# Mutations in an antibody Fv modelled against bacterial acyl carrier protein

Target, acyl carrier protein: MADKLTRDTLKAHLFEVFQKHAQGKVTVTESSHITGDLGVDSLAVMEIVAELEDRYDMSFPDEELPKIRTVGDVIATLAKRLEADGRLA

Starting Fv, with heavy chain (HC) and light chain (LC) each numbered sequentially: VH: EVQLQQSGVELVRAGSSVKMSCKASGYTYTSYGMNWVKQRPGQGLEWIGYNLVGADYITYNEKFKGKTTLTVDKSSNTAYMQLRSLTSEDSAVYFCARANSEYLIPNLLYWGQGTTLTVSS VL: DIQMTQIPSSLSASLGDRVSISCRASQDIYKAVNWYQQKPDGTIKLLIYFASYLQSGVPSRFSGSGSGTDYSLTISNLEQEDIATYFCQQSLSSPYTFGGGTKLEIK

The predicted pose of the binder on its target:
């Protein structure tokens, strides 16, 4: 019973997190714009980032945060950093 | 080439209501945040609220919650702001502004030209 | 509500000068600040977002900086077209409050 982190497990987790914070009647997809489609405000974004950094024991660099636009961008950034650490299957 | 075209100058009596419009063009996104901003003569900008079009969600500055109703007609891509129980303090220029959905931290990239409201006694 | 205290309220400078406008938030806003320019005809445009990122099409003589509660907009090599009123806005949490504005005049 040794499940490694995969892009699919990251996706499932991030969909759950963003769906919890989404405003109104929207369904989260990878192409969802975090603020424009989901209405996730900046404070909620900061809290989500902190939760992910703690959960996955990693850090989002300040220069990368402004480049993130969609849920898929968060997944890709997280996956890239975990892969660099040898933590992604 | 997103454009926000606001309705024209409004001269209305105190105690009445007014409904102003903001028509978006050059843009076909299914959801976006339409914001409204007030500017009284000689004063700064006040954020009124936004309508997250597509998600059917509205947030108001508490200061304006009893004064203001935000709506949208999706078929015409037109946002509306209604102000009720008008007083001279409501005389101002009102802007619509669209949040930039491409960025993680929202900003107001697209602005309408403003609607001037004058409330007469 | 997060208060945004903007100084100075007005500023007079010469062409070619370097000027700075300050904005202080009543609490940490984690660089969630935007800067806007309002021309004398009333039109408004975005200059800087997320404290320091230059909006596309804005001249590079505009720059933003800051962290925590203290932020600034700097205009280098001031030009005639920069005559305007400048506003900061926090975008961390509702209501998304603006600073009081800085009216810039060219001597």
């Amino acid at each position: 019973m040794a499940d490694k982190l995969t892009r699919d497990t990251l996706k499932a987790h991030l969909f759950e997190v963003f769906q919890k914070h989404a405003q109104g009647k929207v369904t989260v997809t990878e192409s969802s714009h975090i603020t424009g489609d989901l209405g996730v405000d900046s404070l909620a974004v900061m809290e989500i980032v902190a939760e992910l950094e703690d959960r996955y024991d990693m850090s989002f660099p300040d220069e990368e945060l402004p480049k993130i636009r969609t849920v898929g961008d968060v997944i890709a950034t997280l996956a890239k950093r975990l892969e660099a650490d040898g933590r992604l299957a | 080439e997103v454009q926000l075209q606001q309705s024209g100058v409004e001269l209305v009596r105190a105690g009445s209501s007014v409904k102003m419009s903001c028509k978006a063009s050059g843009y076909t996104y299914t959801s976006y945040g339409m914001n409204w901003v007030k500017q009284r003569p000689g004063q700064g900008l006040e954020w009124i609220g936004y309508n997250l079009v597509g998600a059917d969600y509205i947030t108001y500055n508490e200061k304006f919650k009893g004064k203001t109703t935000l709506t949208v007609d999706k078929s015409s891509n037109t946002a509306y702001m209604q102000l009720r129980s008008l007083t001279s303090e409501d005389s101002a220029v009102y802007f619509c502004a669209r949040a930039n959905s491409e960025y993680l931290i929202p900003n107001l990239l697209y602005w309408g030209q403003g609607t001037t409201l004058t409330v007469s006694s | 509500d997060i208060q945004m205290t903007q100084i100075p309220s007005s500023l007079s400078a010469s062409l070619g000068d370097r000027v700075s406008i300050s904005c202080r938030a009543s609490q940490d806003i984690y660089k969630a600040v935007n800067w806007y320019q309002q021309k004398p005809d009333g039109t408004i445009k975005l200059l800087i977002y997320f404290a320091s990122y230059l909006q596309s099409g804005v001249p590079s003589r505009f720059s933003g900086s800051g962290s925590g509660t203290d932020y600034s907009l700097t205009i280098s090599n001031l030009e005639q077209e920069d005559i305007a009123t400048y506003f900061c806005q926090q975008s961390l949490s509702s209501p998304y409050t603006f600073g009081g504005g800085t009216k810039l005049e060219i001597k």

All structures and outcomes were computed, with nothing measured in the laboratory.

## LC Tyr30→Val

Computed binding went down with LC Tyr30→Val, so the starting design remained the current lead. The CDR-L1 tyrosine had only grazed target Met46, yet the valine candidate could not be placed reliably on the target. So light a contact did not explain the loss.

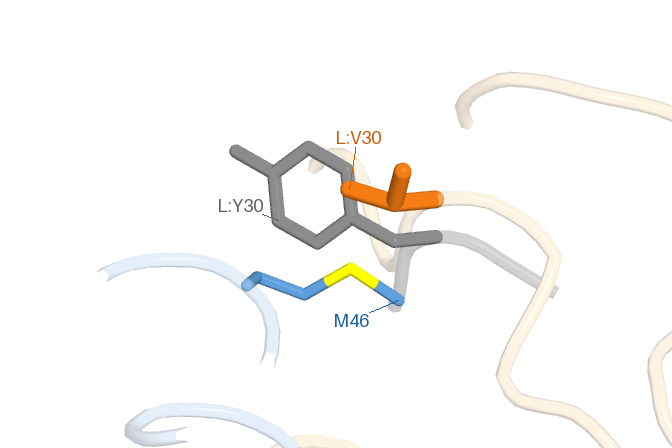
LC Tyr30→Val beside target Met46, with the old side chain gray, the new one orange and target residues blue. In every panel, a dashed line is a polar contact in that particular model; the text counts only contacts that most of the models share.

## HC Ile58→Thr / HC Tyr103→Phe / LC Ser91→Thr

HC Ile58→Thr / HC Tyr103→Phe / LC Ser91→Thr came out behind in the prediction and was discarded. HC Tyr103 (CDR-H3) and LC Ser91 (CDR-L3) had hydrogen-bonded through their backbones to target Thr35 and Ser42, respectively, while HC Ile58 (CDR-H2) had no consistent contact. The candidate's binding geometry was uncertain, and no single mutation could be blamed.

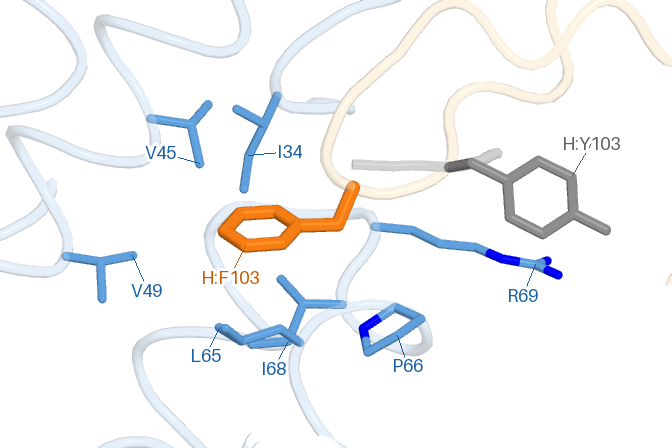
HC Tyr103→Phe with target residues including Leu65, Pro66, Ile68 and Arg69.

## LC Ser52→Lys / LC Tyr53→Phe

LC Ser52→Lys / LC Tyr53→Phe, both in CDR-L2, was predicted to boost binding and became the current lead. Lys52 formed a salt bridge with target Asp62, where serine had made no lasting contact. Phe53 kept tyrosine's packing against target Pro66 and also reached Asp62 and Glu63.

LC Lys31 paired with target Asp62 too, although HC hydrogen bonds to target Thr35 and Gly36 were lost. Positive charge plausibly suited this acidic loop, but neither mutation was tested alone.

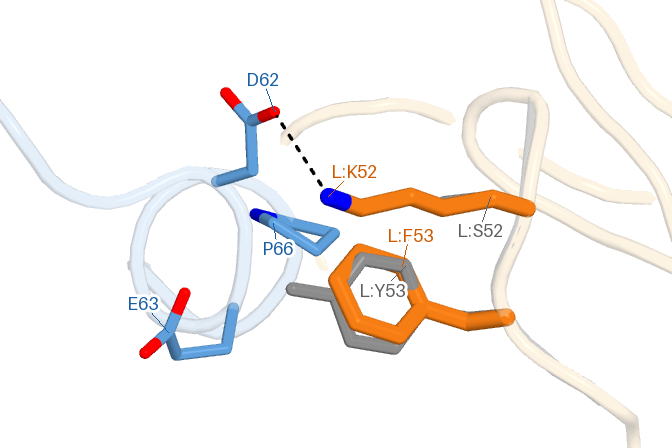
LC Ser52→Lys / LC Tyr53→Phe near target Asp62, Glu63 and Pro66, with the old binder laid onto the new pose.

## HC Leu104→Phe / LC Leu92→Tyr

Predicted binding was weaker for HC Leu104→Phe / LC Leu92→Tyr, and the pair was not kept. HC Leu104 (CDR-H3) had rested against hydrophobic target Ile34, Val45 and Ile68. Phenylalanine extended this to Val49 and Leu65 but lost a backbone hydrogen bond to target Ser42.

LC Tyr92 (CDR-L3) preserved leucine's packing and backbone bond with target Leu43 and added Met46, while LC Phe53 lost contact with target Asp62.

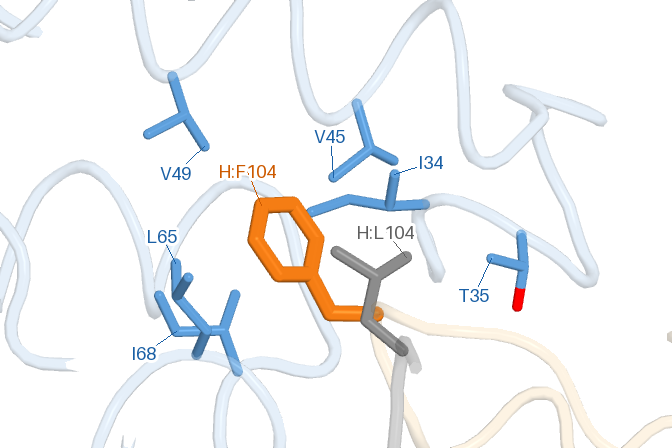
HC Leu104→Phe among target Ile34, Val45, Val49, Leu65 and Ile68.

## LC Leu92→Tyr

LC Leu92→Tyr alone made the Fv far less likely to bind, by the model, and was rejected. No dependable complex emerged, suggesting that the large, polar-tipped ring suited the site beside target Leu43 less well than leucine. Because the preceding candidate fell less, HC Phe104 may have partly offset the tyrosine.

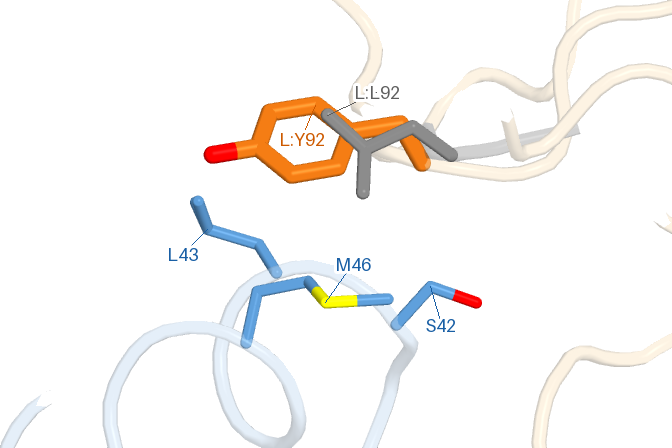
LC Leu92→Tyr beside target Ser42, Leu43 and Met46.

## HC Ala55→Leu / HC Ile58→Thr / HC Leu104→Ile

With HC Ala55→Leu / HC Ile58→Thr / HC Leu104→Ile, computed binding went up, and all three were carried forward. Leu55 (CDR-H2) reached target Gly36 and Asp37, which alanine had not engaged. Thr58 made no regular contact, and Ile104 reproduced leucine's packing and backbone bonds. The added reach at HC 55 was a possible cause, though it was not isolated.

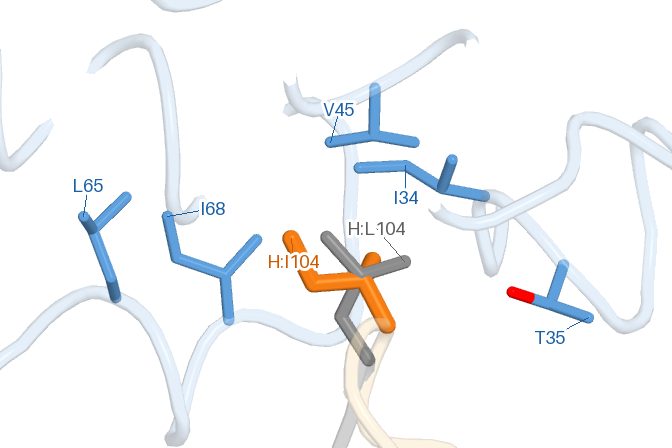
HC Leu104→Ile among target Ile34, Val45, Leu65 and Ile68.

## HC Tyr103→Asp / LC Leu92→Asn

HC Tyr103→Asp / LC Leu92→Asn was predicted to diminish binding sharply and was dropped. In the current lead, HC Tyr103 lay against target Pro66, Lys67 and Arg69, and LC Leu92 against target Ser42, Leu43 and Met46. The candidate had no trustworthy pose. Although aspartate might have complemented the basic residues, both replacements removed nonpolar surface, which may have mattered more.

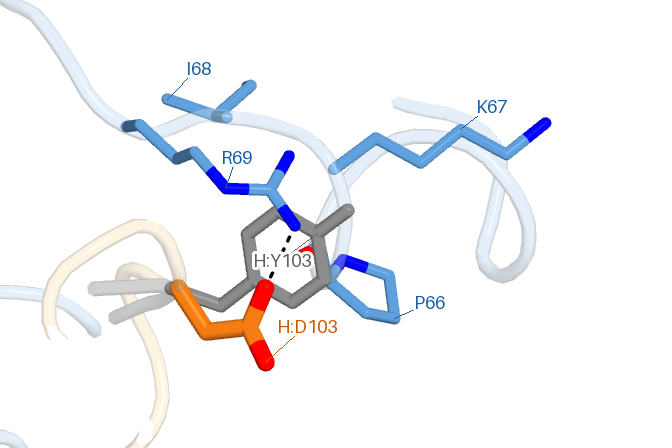
HC Tyr103→Asp near target Pro66, Lys67, Ile68 and Arg69.

## HC Ile104→Arg / LC Leu92→Trp

HC Ile104→Arg / LC Leu92→Trp came out far behind in the prediction, leaving the current lead unchanged. The model settled on no convincing arrangement. Arginine put a charge where isoleucine had met target Ile34, Val45 and Ile68, and tryptophan added bulk where leucine had met target Leu43 and Met46. Either could have been responsible.

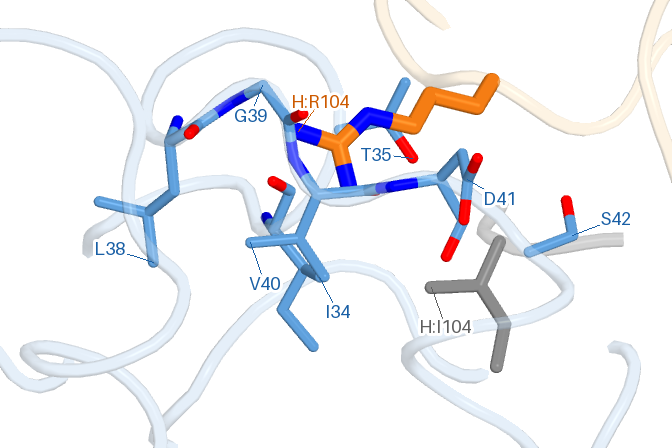
HC Ile104→Arg near target Ile34, Thr35, Asp41 and Ser42, with the candidate laid onto the earlier design's pose.

## HC Tyr103→Phe / HC Ile105→Leu / LC Ala32→Val

HC Tyr103→Phe / HC Ile105→Leu / LC Ala32→Val gave stronger predicted binding and became the current lead. HC Leu105 (CDR-H3) packed against target Ser42, Val45 and Met46, whereas isoleucine had only brushed Ser42 and Met46. LC Val32 (CDR-L1) also reached Met46, which alanine had not. HC Phe103 kept only Pro66 among tyrosine's target partners.

LC Lys52 gained a salt bridge with target Glu63, and HC Ile104 lost its backbone bond to target Ile68. Better nonpolar coverage of the target's Met46 helix may have driven the gain. With HC Phe103 and Thr58 now both in improved designs, suspicion for the second candidate's decline fell on LC Ser91→Thr, albeit in a different background.

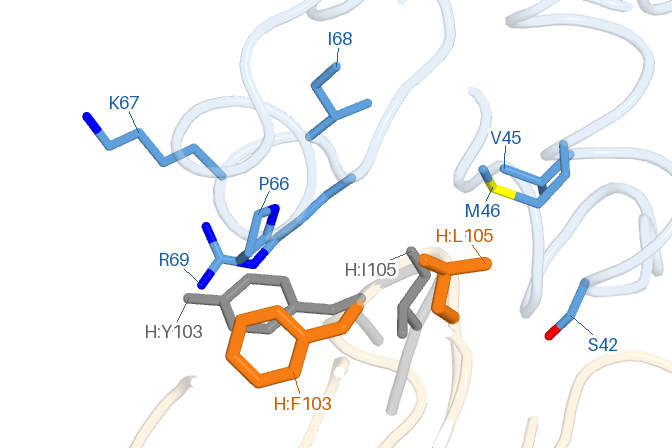
HC Tyr103→Phe / HC Ile105→Leu with target Ser42, Val45, Met46, Pro66 and Arg69.

## HC Ala99→Pro

HC Ala99→Pro lowered computed binding and was not retained. Neither residue, at the base of CDR-H3, contacted the target consistently. HC Leu105 nevertheless lost target Ser42 and Val45, while HC Phe103 gained target Lys67 and Arg69 and HC Ile104 recovered its backbone bond to target Ile68. Proline's constrained backbone may have shifted the loop unfavorably.

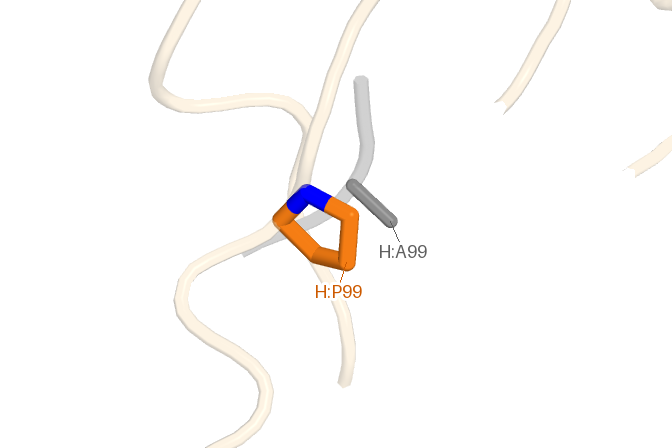
HC Ala99→Pro, with no target residue close enough to be drawn.

## HC Leu55→Glu / LC Tyr30→Arg / LC Val32→Ile

By the model, HC Leu55→Glu / LC Tyr30→Arg / LC Val32→Ile was much less likely to bind, and it was set aside. HC Leu55 had skimmed target Gly36 to Gly39, whereas glutamate lay loosely by target Gln23 to Val26, perhaps repelled by Asp37. LC Arg30 and Ile32 both packed against target Met46, but HC Leu105 lost that contact, and HC Ser101 lost its hydrogen bond to target Thr35. These shifts did not clearly account for so large a fall.

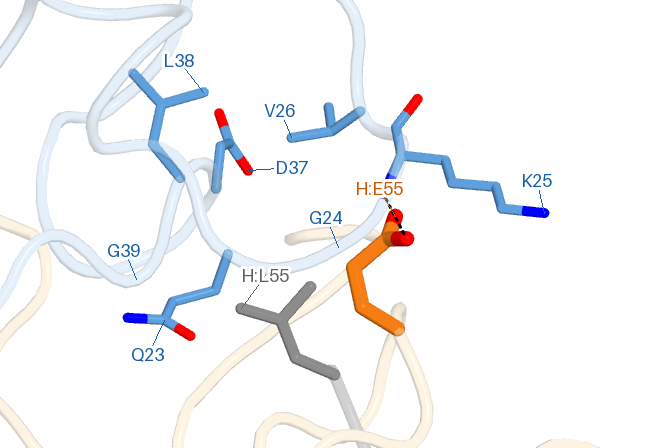
HC Leu55→Glu with target Gln23 to Val26 and Asp37 to Gly39.

## HC Glu102→Asp / LC Leu92→Val

Computed binding went down for HC Glu102→Asp / LC Leu92→Val, so the current lead stood. HC Asp102 (CDR-H3) kept a backbone hydrogen bond to target Arg69 but lacked glutamate's salt bridge with it. LC Val92 held on to target Leu43 but no longer reached Met46. Both shorter side chains gave up an interaction, and either loss could explain the result.

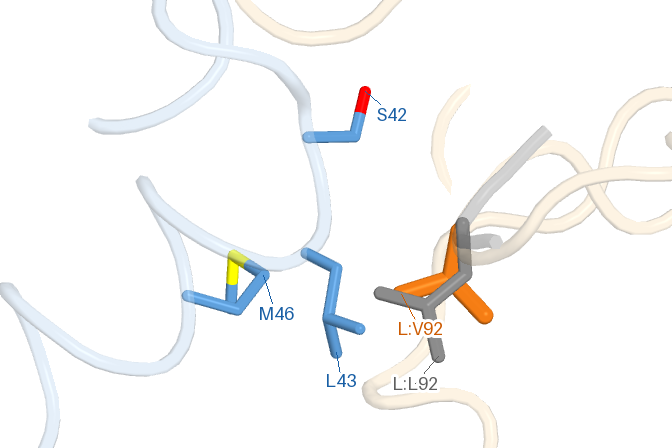
LC Leu92→Val beside target Ser42, Leu43 and Met46.

## HC Pro106→Arg / LC Leu92→Gly

The pair HC Pro106→Arg / LC Leu92→Gly weakened predicted binding and was not adopted. HC Arg106 (CDR-H3) lay against target Thr35, as proline had. LC Gly92 made backbone hydrogen bonds with target Ser42 and Leu43 but had no side chain to cover Leu43 and Met46. That lost packing was a plausible cause, although the arginine may have contributed.

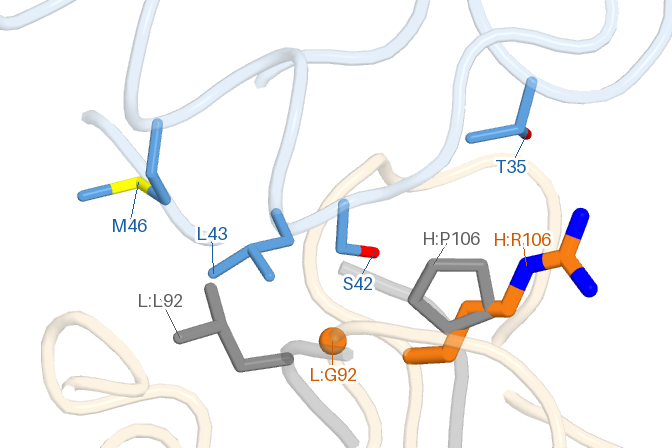
HC Pro106→Arg / LC Leu92→Gly with target Thr35, Ser42, Leu43 and Met46.

## HC Gly33→Arg

HC Gly33→Arg came out ahead in the prediction and was carried forward. Glycine at this CDR-H1 position had made no persistent contact, whereas arginine hydrogen-bonded to the backbone of target Thr35 and Val40. As the only mutation, it earned the credit, probably because its long side chain brought hydrogen-bond donors within reach of the target's carbonyls.

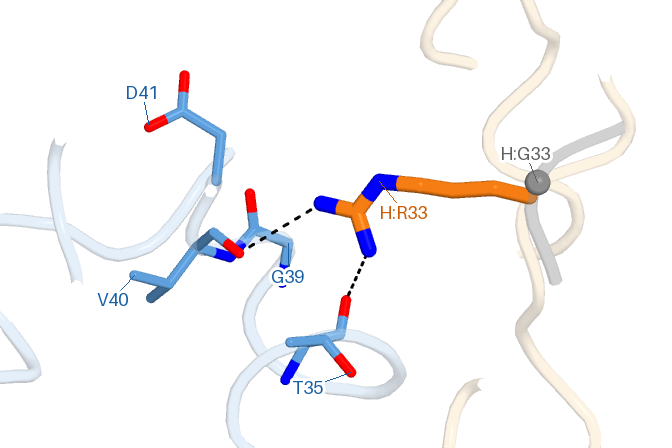
HC Gly33→Arg near target Thr35, Gly39, Val40 and Asp41.

## HC Ile104→Trp / HC Pro106→Leu

HC Ile104→Trp / HC Pro106→Leu raised computed binding, and both mutations were kept. Ile104 had packed against target Ile34, Thr35, Val45 and Ile68. Trp104 instead covered Ser42, Val45, Met46, Leu65 and Ile68, hydrogen-bonding to Ser42 through its backbone and to the Leu65 backbone through its side chain. Leu106 gave up proline's contact with target Thr35 and only grazed Ser42.

HC Arg33 lost its hydrogen bonds, while HC Ser101 gained a backbone bond with target Gly36. The indole, a broad nonpolar ring with a donor, was the likelier source of improvement but was not tested alone.

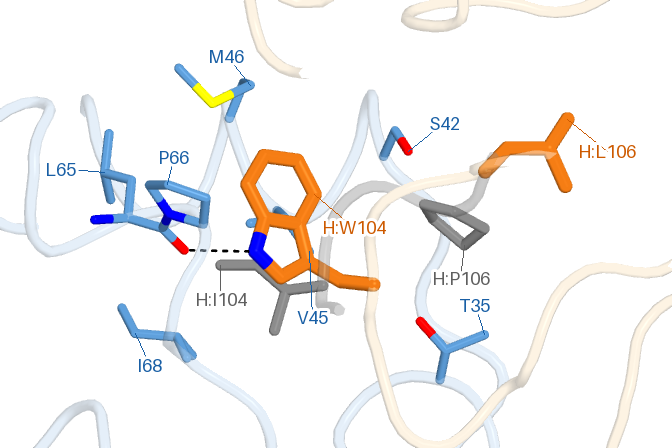
HC Ile104→Trp / HC Pro106→Leu with target Thr35, Ser42, Val45, Met46, Leu65 and Ile68.

## Final design

This last candidate was the best overall, with a confidently modelled interface and far stronger predicted binding than the starting Fv.

Final sequence: VH: EVQLQQSGVELVRAGSSVKMSCKASGYTYTSYRMNWVKQRPGQGLEWIGYNLVGLDYTTYNEKFKGKTTLTVDKSSNTAYMQLRSLTSEDSAVYFCARANSEFWLLNLLYWGQGTTLTVSS VL: DIQMTQIPSSLSASLGDRVSISCRASQDIYKVVNWYQQKPDGTIKLLIYFAKFLQSGVPSRFSGSGSGTDYSLTISNLEQEDIATYFCQQSLSSPYTFGGGTKLEIK

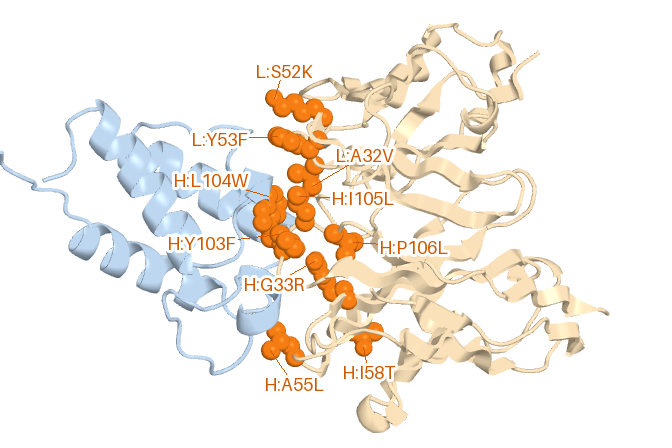
The final complex, with the target pale blue, the binder pale orange and side chains that differ from the start shown as orange spheres.

## What the predictions favored

The predictions favored a hydrophobic side chain at HC 104, against target Val45, Leu65 and Ile68, with tryptophan in the best design. Around it, HC Leu105, LC Val32, LC Phe50 and LC Phe53 provided nonpolar cover for target Met46 and Pro66. LC 92 did best as leucine, packing against target Leu43 and Met46, while its backbone and that of LC Ser91 hydrogen-bonded to target Leu43 and Ser42.

At the edges, the model favored LC Lys31 and Lys52 facing target Asp62 and Glu63, an aromatic ring at HC 103 by target Arg69, and HC Leu55 by target Asp37. HC Arg33 beside target Thr35 was the only gain isolated to a single mutation, although its hydrogen bonds did not persist.

Substitutions to avoid, as each lowered predicted binding alone, were LC Tyr30→Val, LC Leu92→Tyr and HC Ala99→Pro. Every other replacement of LC Leu92, arginine at HC 104, acidic residues at HC 55 or 103, and HC Glu102→Asp also fared poorly, though only in combinations that left their individual effects uncertain.